# Design review: a nanobody against a sulphohydrolase C-terminal domain protein

The target was the N-sulphoglucosamine sulphohydrolase C-terminal domain-containing protein from a Verrucomicrobiota bacterium.

Target sequence, possibly a single domain of the protein: MEESTRAVVTSDGWKLCLRDQDFNELYNLKGDPIEAHNLYYTGTYDAVIARGRDEIHRWQETTDDHLKI

Starting nanobody, numbered sequentially along the chain: EVQLQASGGGFVQPGGSLRLSCAASGSLSSLDFVGWFRQAPGKEREFVSAINFRRGDKSYYADSVKGRFTISRDNSKNTVYLQMNSLRAEDTATYYCAPLKNRPTPGRYDYWGQGTQVTVSS

This is the structural model for those sequences.
Amino acid sequence: MEESTRAVVTSDGWKLCLRDQDFNELYNLKGDPIEAHNLYYTGTYDAVIARGRDEIHRWQETTDDHLKI
Amino acid sequence: EVQLQASGGGFVQPGGSLRLSCAASGSLSSLDFVGWFRQAPGKEREFVSAINFRRGDKSYYADSVKGRFTISRDNSKNTVYLQMNSLRAEDTATYYCAPLKNRPTPGRYDYWGQGTQVTVSS
Repeated sequence: MEESTRAVVTSDGWKLCLRDQDFNELYNLKGDPIEAHNLYYTGTYDAVIARGRDEIHRWQETTDDHLKI
Repeated sequence: EVQLQASGGGFVQPGGSLRLSCAASGSLSSLDFVGWFRQAPGKEREFVSAINFRRGDKSYYADSVKGRFTISRDNSKNTVYLQMNSLRAEDTATYYCAPLKNRPTPGRYDYWGQGTQVTVSS
């Protein structure tokens, strides 16, 4: 029932959660394994977000997933 | 473009309270999210709280402030508030409010403005 959330954990230890019209999250799991510090909106990690978003979107294309994220 | 200006900072003893204001130059209703951030000298800017106007003012908090801070809005005053209770020394920082979008927007680092200083001293 979590249809509005799509997530990826990259090989270099980032966790990105994207949601439709809800709060997104980015965590550096190597430095913050308990996910205490959401880095999505700080403005510093846009390149990491873009890479993770691309991974999620590619998976959406292959699975015919139309959720807008 | 709606501009946001933080105010209401000050000096407070540990355990004290302050309410910060985030006043909008235009209608808050044109925004999806407003967020509060803080930055102490020598540290990265960190997320504090946000309010989602598209989801019934759903509120979000960093773990370090949950239970102590409350975000809200007053549309009649075109303002978002951050009520800060049980303040601690580690809450000392410059506080900023900004509109947030879930998709990258060019120039979003320009949203930070001057901020308002909160100092919690023993």

All structures and outcomes here were predicted rather than measured, and real binding may differ.

## CDR1 and CDR2 at the target's F23 loop

The first mutant combined F33->K in CDR1, G56->N in CDR2 and R108->V in CDR3. In silico, its affinity declined relative to the starting nanobody, which remained the working design. K33 lay against target D22 and F23 as the phenylalanine had, and position 56 made no lasting contact in either form. V108 gave up the arginine's salt bridge to target D46, while binder P104 gained packing on target I49. The lost charge pair was a plausible cause, though the substitutions were not separated.

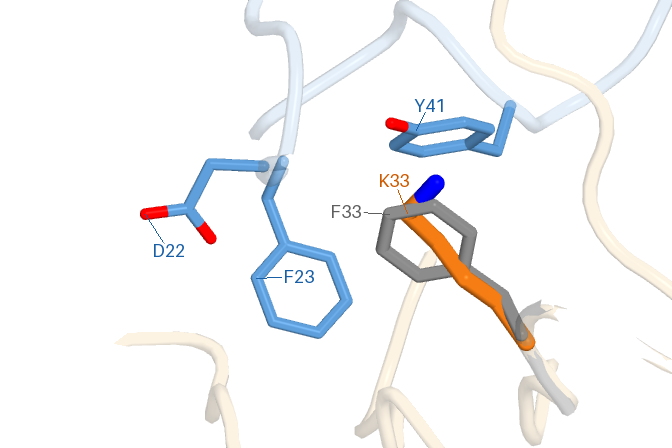
F33->K beside target D22, F23 and Y41, with the old side chain in gray, the new one in orange and target residues in blue. These views use one predicted model apiece and draw its polar contacts as dashes; the text follows the consensus of the predictions, so the two can differ.

With F33->Y alone, predicted affinity probably sank below that of the working design. The tyrosine kept its ring against target F23 and hydrogen-bonded to the backbone of target D22 and F23, but no longer packed on D22. The new bonds may not have repaid the cost of taking a hydroxyl out of water.

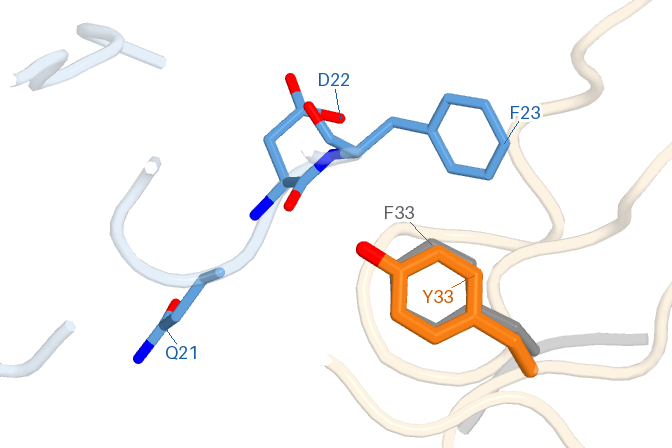
F33->Y next to target Q21, D22 and F23.

Once F33->M, N52->D in CDR2 and N102->D in CDR3 were introduced, the modelled interaction strengthened, and this mutant became the working design. M33 packed only on target F23, and D52 exchanged a hydrogen bond to the target Q21 backbone for packing on the same ring. N102 had contacted target D22, N24, Y40, Y41 and R53, whereas D102 made backbone hydrogen bonds to N24 and Y40. Binder R55, Y60 and P104 also gained packing on target Q21, N38 and I49, respectively. This comparison alone could not divide the credit.

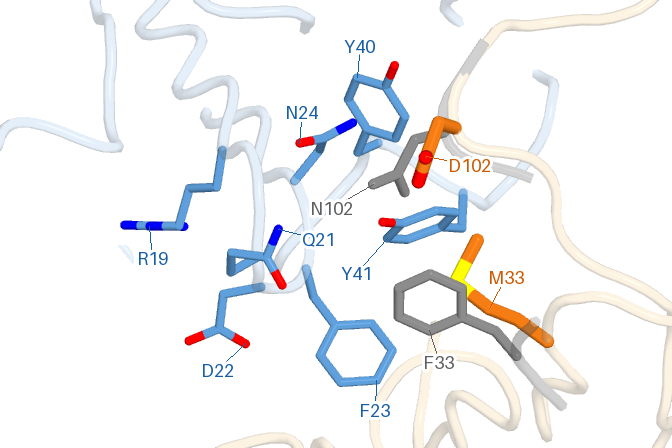
N102->D and F33->M among target residues including D22, F23, N24, Y40 and Y41.

For the reversion D52->N, the predicted outcome was a large loss of affinity. The asparagine left target F23 and recovered its bond to the Q21 backbone, and the nanobody shifted. Binder M33 and Y60 picked up target D22, and binder K101 reached the backbone of target R19. Meanwhile binder F47 came away from target N38 and Y41, and binder R55 lost the target D20 backbone. Aspartate therefore mattered in this background, perhaps by favoring a placement that kept the framework engaged.

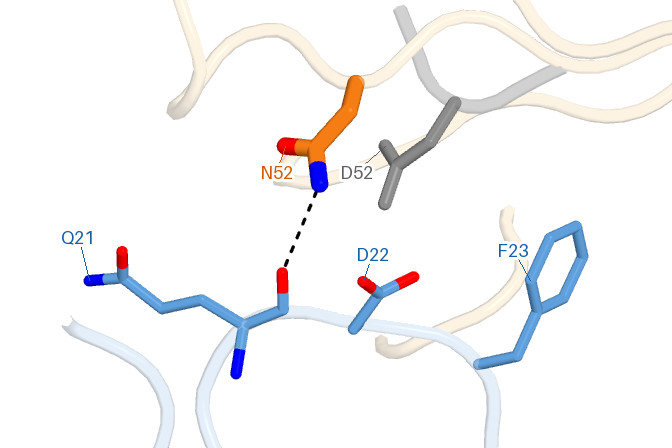
D52->N alongside target Q21, D22 and F23.

## CDR3 against target Y41 and the helix

The next mutant carried I51->L in CDR2 with P104->A and R108->I in CDR3. Its computed affinity fell far below that of the working design. I51 had only grazed target F23, but P104 had rested on D46 and I49 of the target helix, and R108 had paired with target D46. The mutant could not be placed reliably, so its contacts were unknown. Removing both the proline ring and the positive charge may have loosened CDR3 from the helix.

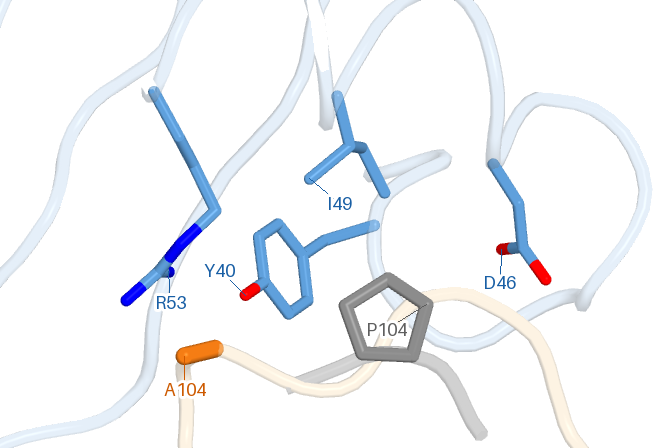
P104->A, laid onto the earlier design's pose, near target Y40, D46, I49 and R53.

With L100->A, D102->G and R108->Y, all in CDR3, expected affinity probably dropped far beneath the working design's. The original residues had packed on target Y41, bonded to target N24 and Y40, and paired with target D46, respectively. No dependable binding geometry emerged for their replacements. Alanine offers an aromatic ring much less surface than leucine, and glycine makes a loop more flexible, so either could have contributed, as could the lost charge.

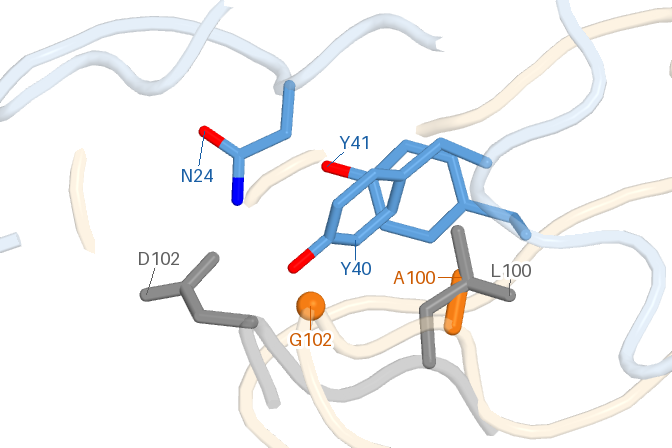
D102->G and L100->A, superimposed on the earlier design's pose, with target N24, Y40 and Y41.

Once R103->V was made in CDR3, the predicted interaction strengthened, and the substitution was carried forward. The arginine had lain against R53 of the target helix, bringing like charges together. Valine only brushed that residue, and binder Y60 lost its packing on target N38. Since the gain came with less packing, relief of charge repulsion was the likeliest explanation.

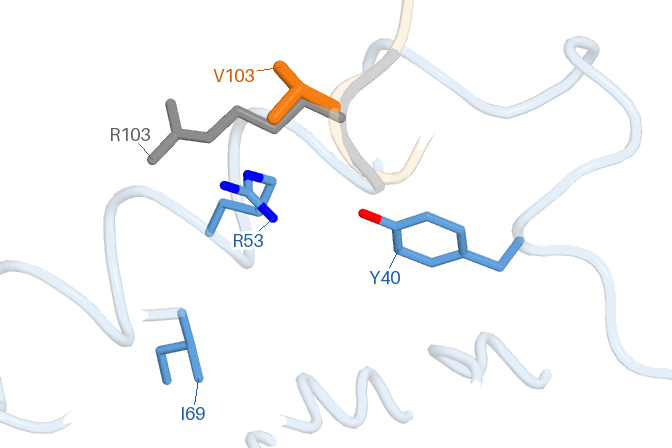
R103->V near target Y40, R53 and I69.

For L100->Y, the prediction was a large loss of affinity. Leucine had sat against target Y41, and with tyrosine there the complex had no trustworthy arrangement. This single substitution showed that position 100 was sensitive in its own right. The space beside the target ring may have suited a branched aliphatic side chain better than a longer, rigid one with a polar tip.

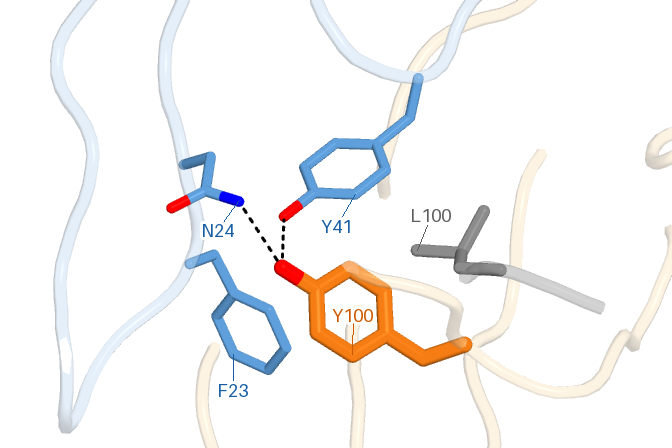
L100->Y with target F23, N24 and Y41.

Another mutant joined M33->K in CDR1 to R108->V and Y109->R in CDR3. In silico, its affinity improved over the working design, and all three substitutions were kept. K33 preserved the packing on target F23, presumably through its hydrocarbon stem, while R109 gave up the tyrosine's contact with target G43. Binder R45 and K58 gained hydrogen bonds to the backbones of target T42 and Q21, respectively. Binder L100 reached target F23, and binder F37 left target T42.

K33 and V108 had both appeared in the unsuccessful first mutant. By now, however, R108 no longer held a steady contact with target D46, so replacing it may have cost less.

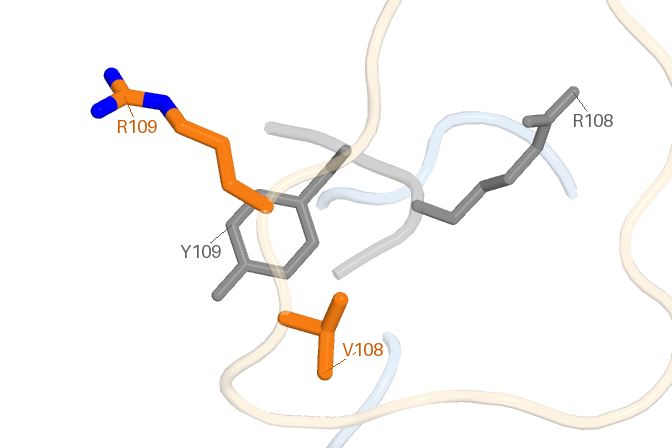
Y109->R and R108->V, with the old binder laid onto the new pose and no target residue close enough to draw.

## CDR2 and CDR3 across the target loops and helix

With D52->L and R55->H in CDR2 and T105->K in CDR3, modelled affinity probably sank far below the working design's. L52 still packed on target F23, and H55 still packed on and bonded to target Q21, but it lacked the arginine's bond to the target D20 backbone. K105 barely reached target D46, with which threonine had formed a backbone hydrogen bond. Binder K58 also lost the target Q21 backbone. New bonds from binder K33 to the target D22 backbone and from binder Y60 to target E25 apparently did not compensate.

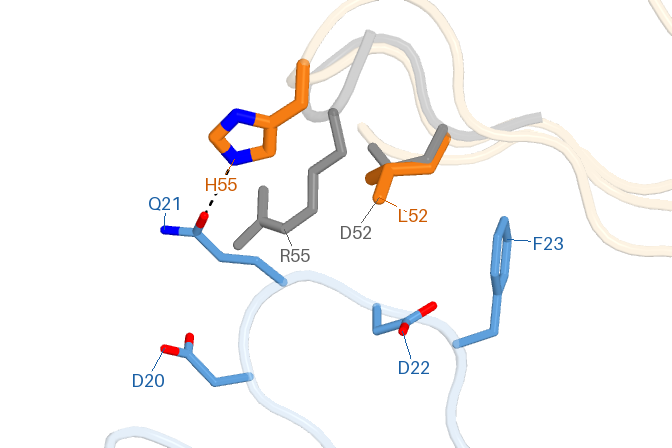
R55->H and D52->L along target D20, Q21, D22 and F23.

Once S59->N in CDR2 was combined with L100->V and P104->L in CDR3, the computed interaction weakened greatly, leaving no well-defined complex. S59 had been only marginally in touch with target F23. In contrast, L100 had spanned target F23 and Y41, and P104 had nestled among target D46, I49, A50 and R53. The CDR3 substitutions were thus the stronger suspects, since valine shortens the reach and leucine lacks proline's backbone restraint.

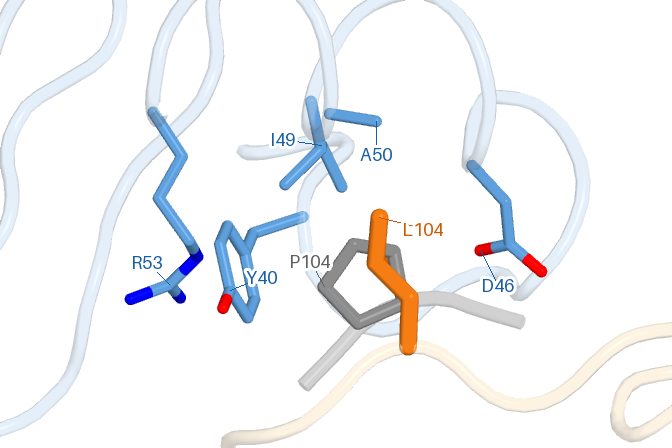
P104->L facing target Y40, D46, I49, A50 and R53.

For K58->R in CDR2 with D102->A and P106->V in CDR3, the predicted result was a steep loss of affinity. K58 had bonded to the target Q21 backbone and formed a salt bridge with target D22. D102 had by now been hydrogen-bonding to target N24 and Y41, with a backbone bond to Y40, and P106 had covered target D46 and A47. The mutant's placement was uncertain. Arginine preserves the charge, whereas alanine cannot make side-chain hydrogen bonds, which made D102->A a plausible but unisolated cause.

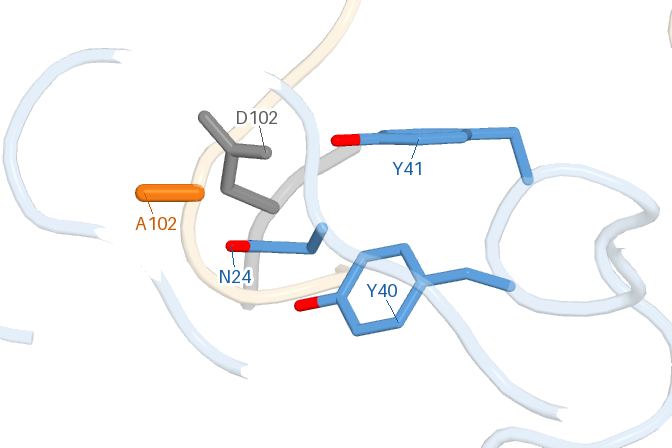
D102->A beside target N24, Y40 and Y41.

The following mutant carried A50->L and R55->S in CDR2 with L100->P in CDR3. In silico, its affinity declined sharply relative to the working design, and no reliable orientation was found. Binder A50 and L100 had both touched target F23, while R55 had engaged target D20 and Q21. Leucine could have crowded the target ring, serine could have fallen short of the loop, and proline could have distorted CDR3.

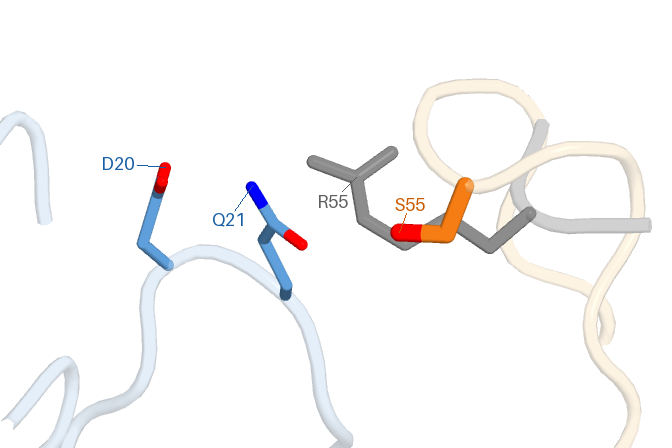
R55->S near target D20 and Q21.

With D52->F, R55->N and the reversion D102->N, predicted affinity probably fell far short of the working design's. F52 spread over target Q21, D22 and F23, but N55 held only the target Q21 backbone, which binder K58 released. N102 kept the backbone bond to target Y40 without the aspartate's bonds to N24 and Y41. Broader aromatic packing seemed a poor exchange for hydrogen bonds on these largely polar loops.

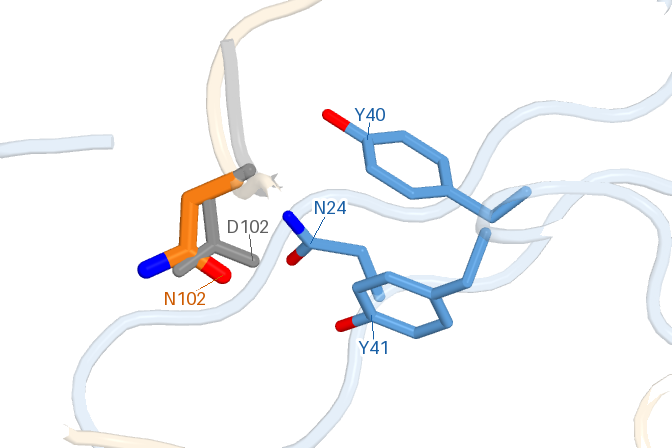
D102->N with target N24, Y40 and Y41.

## The middle of CDR3, between target N24 and R53

Once P104->K was introduced alone, the modelled interaction weakened drastically. Proline had fitted against target D46, I49, A50 and R53, and the lysine mutant had no credible docked position. A long, flexible side chain may have spoiled both that fit and the shape of the loop. It might also have put positive charge back near target R53.

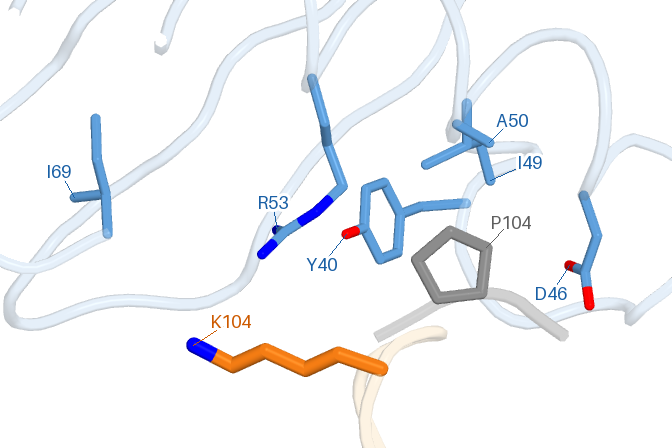
P104->K, laid onto the earlier design's pose, among target residues including D46, I49, A50 and R53.

For A50->V, D102->E and P104->K together, the computed outcome was a large loss of affinity, with no settled binding mode. The substitutions altered the residues facing target F23, target N24 and Y41, and the target helix, respectively. Because P104->K had been so damaging alone, this mutant revealed little about the bulkier valine or the longer glutamate.

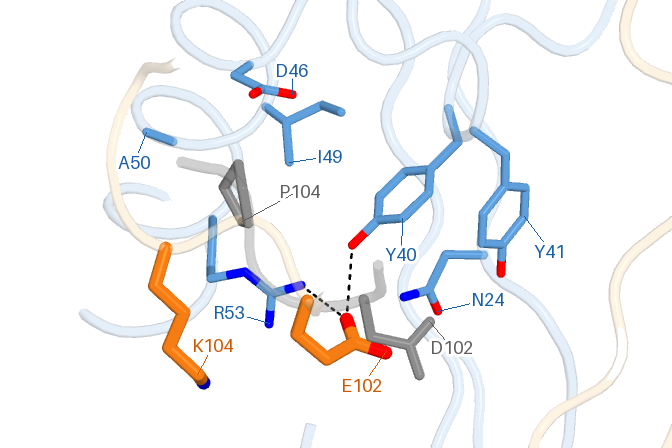
D102->E and P104->K beside target N24, Y40, Y41 and helix residues D46, I49, A50 and R53.

With D102->S alone, expected affinity probably sank far below the working design's, and the nanobody could not be positioned with confidence. Serine can form hydrogen bonds, but it is shorter than aspartate and uncharged. It may have been unable to link target N24 and Y41 as aspartate had, suggesting that polarity alone was not enough here.

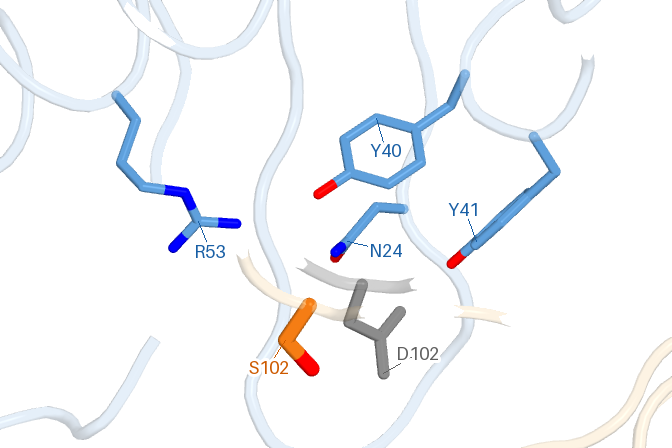
D102->S near target N24, Y40, Y41 and R53.

## The whole interface

The best design carried F33->K, N52->D, N102->D, R103->V, R108->V and Y109->R. It was predicted to bind far better than the starting nanobody, with a confidently modelled interface.

Final sequence: EVQLQASGGGFVQPGGSLRLSCAASGSLSSLDKVGWFRQAPGKEREFVSAIDFRRGDKSYYADSVKGRFTISRDNSKNTVYLQMNSLRAEDTATYYCAPLKDVPTPGVRDYWGQGTQVTVSS

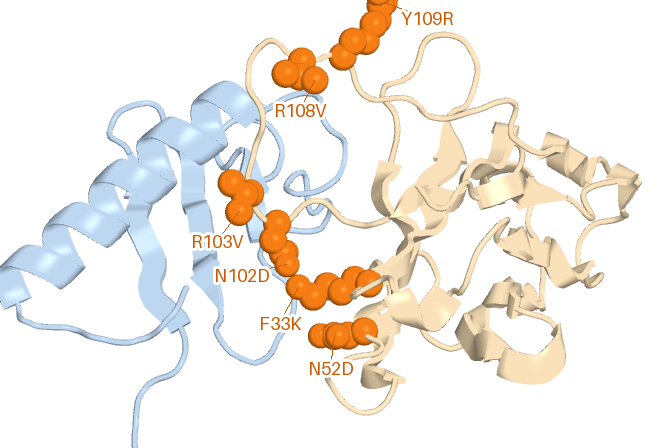
The final complex, with the target in pale blue, the binder in pale orange and side chains that differ from the start as orange spheres.

The predictions favored a binder that surrounded the target's F23 and Y41 rings. Binder K33, A50, D52 and Y60 enclosed the former, framework F37 and F47 met the latter, and L100 bridged both. Every mutant that replaced this leucine fared far worse, although only tyrosine was tried alone. Larger residues at binder position 50 were tried only in combinations, so the case for alanine was weaker.

On the target loops, the predictions preferred aspartate at binder positions 52 and 102, clearly so over asparagine at 52 and serine at 102. The long, basic binder residues R55 and K58 engaged target D20 to D22, while framework E44, R45 and W112 contacted target Y45 or T42. Against the helix, the favored arrangement had compact prolines at binder 104 and 106, with binder K101 and T105 holding target D46, and neutral valine at binder 103.

The predictions argued for avoiding positive charge beside target R53, replacement of binder L100, D102 or P104, and added bulk in CDR2 at the expense of hydrogen bonds to the target loop.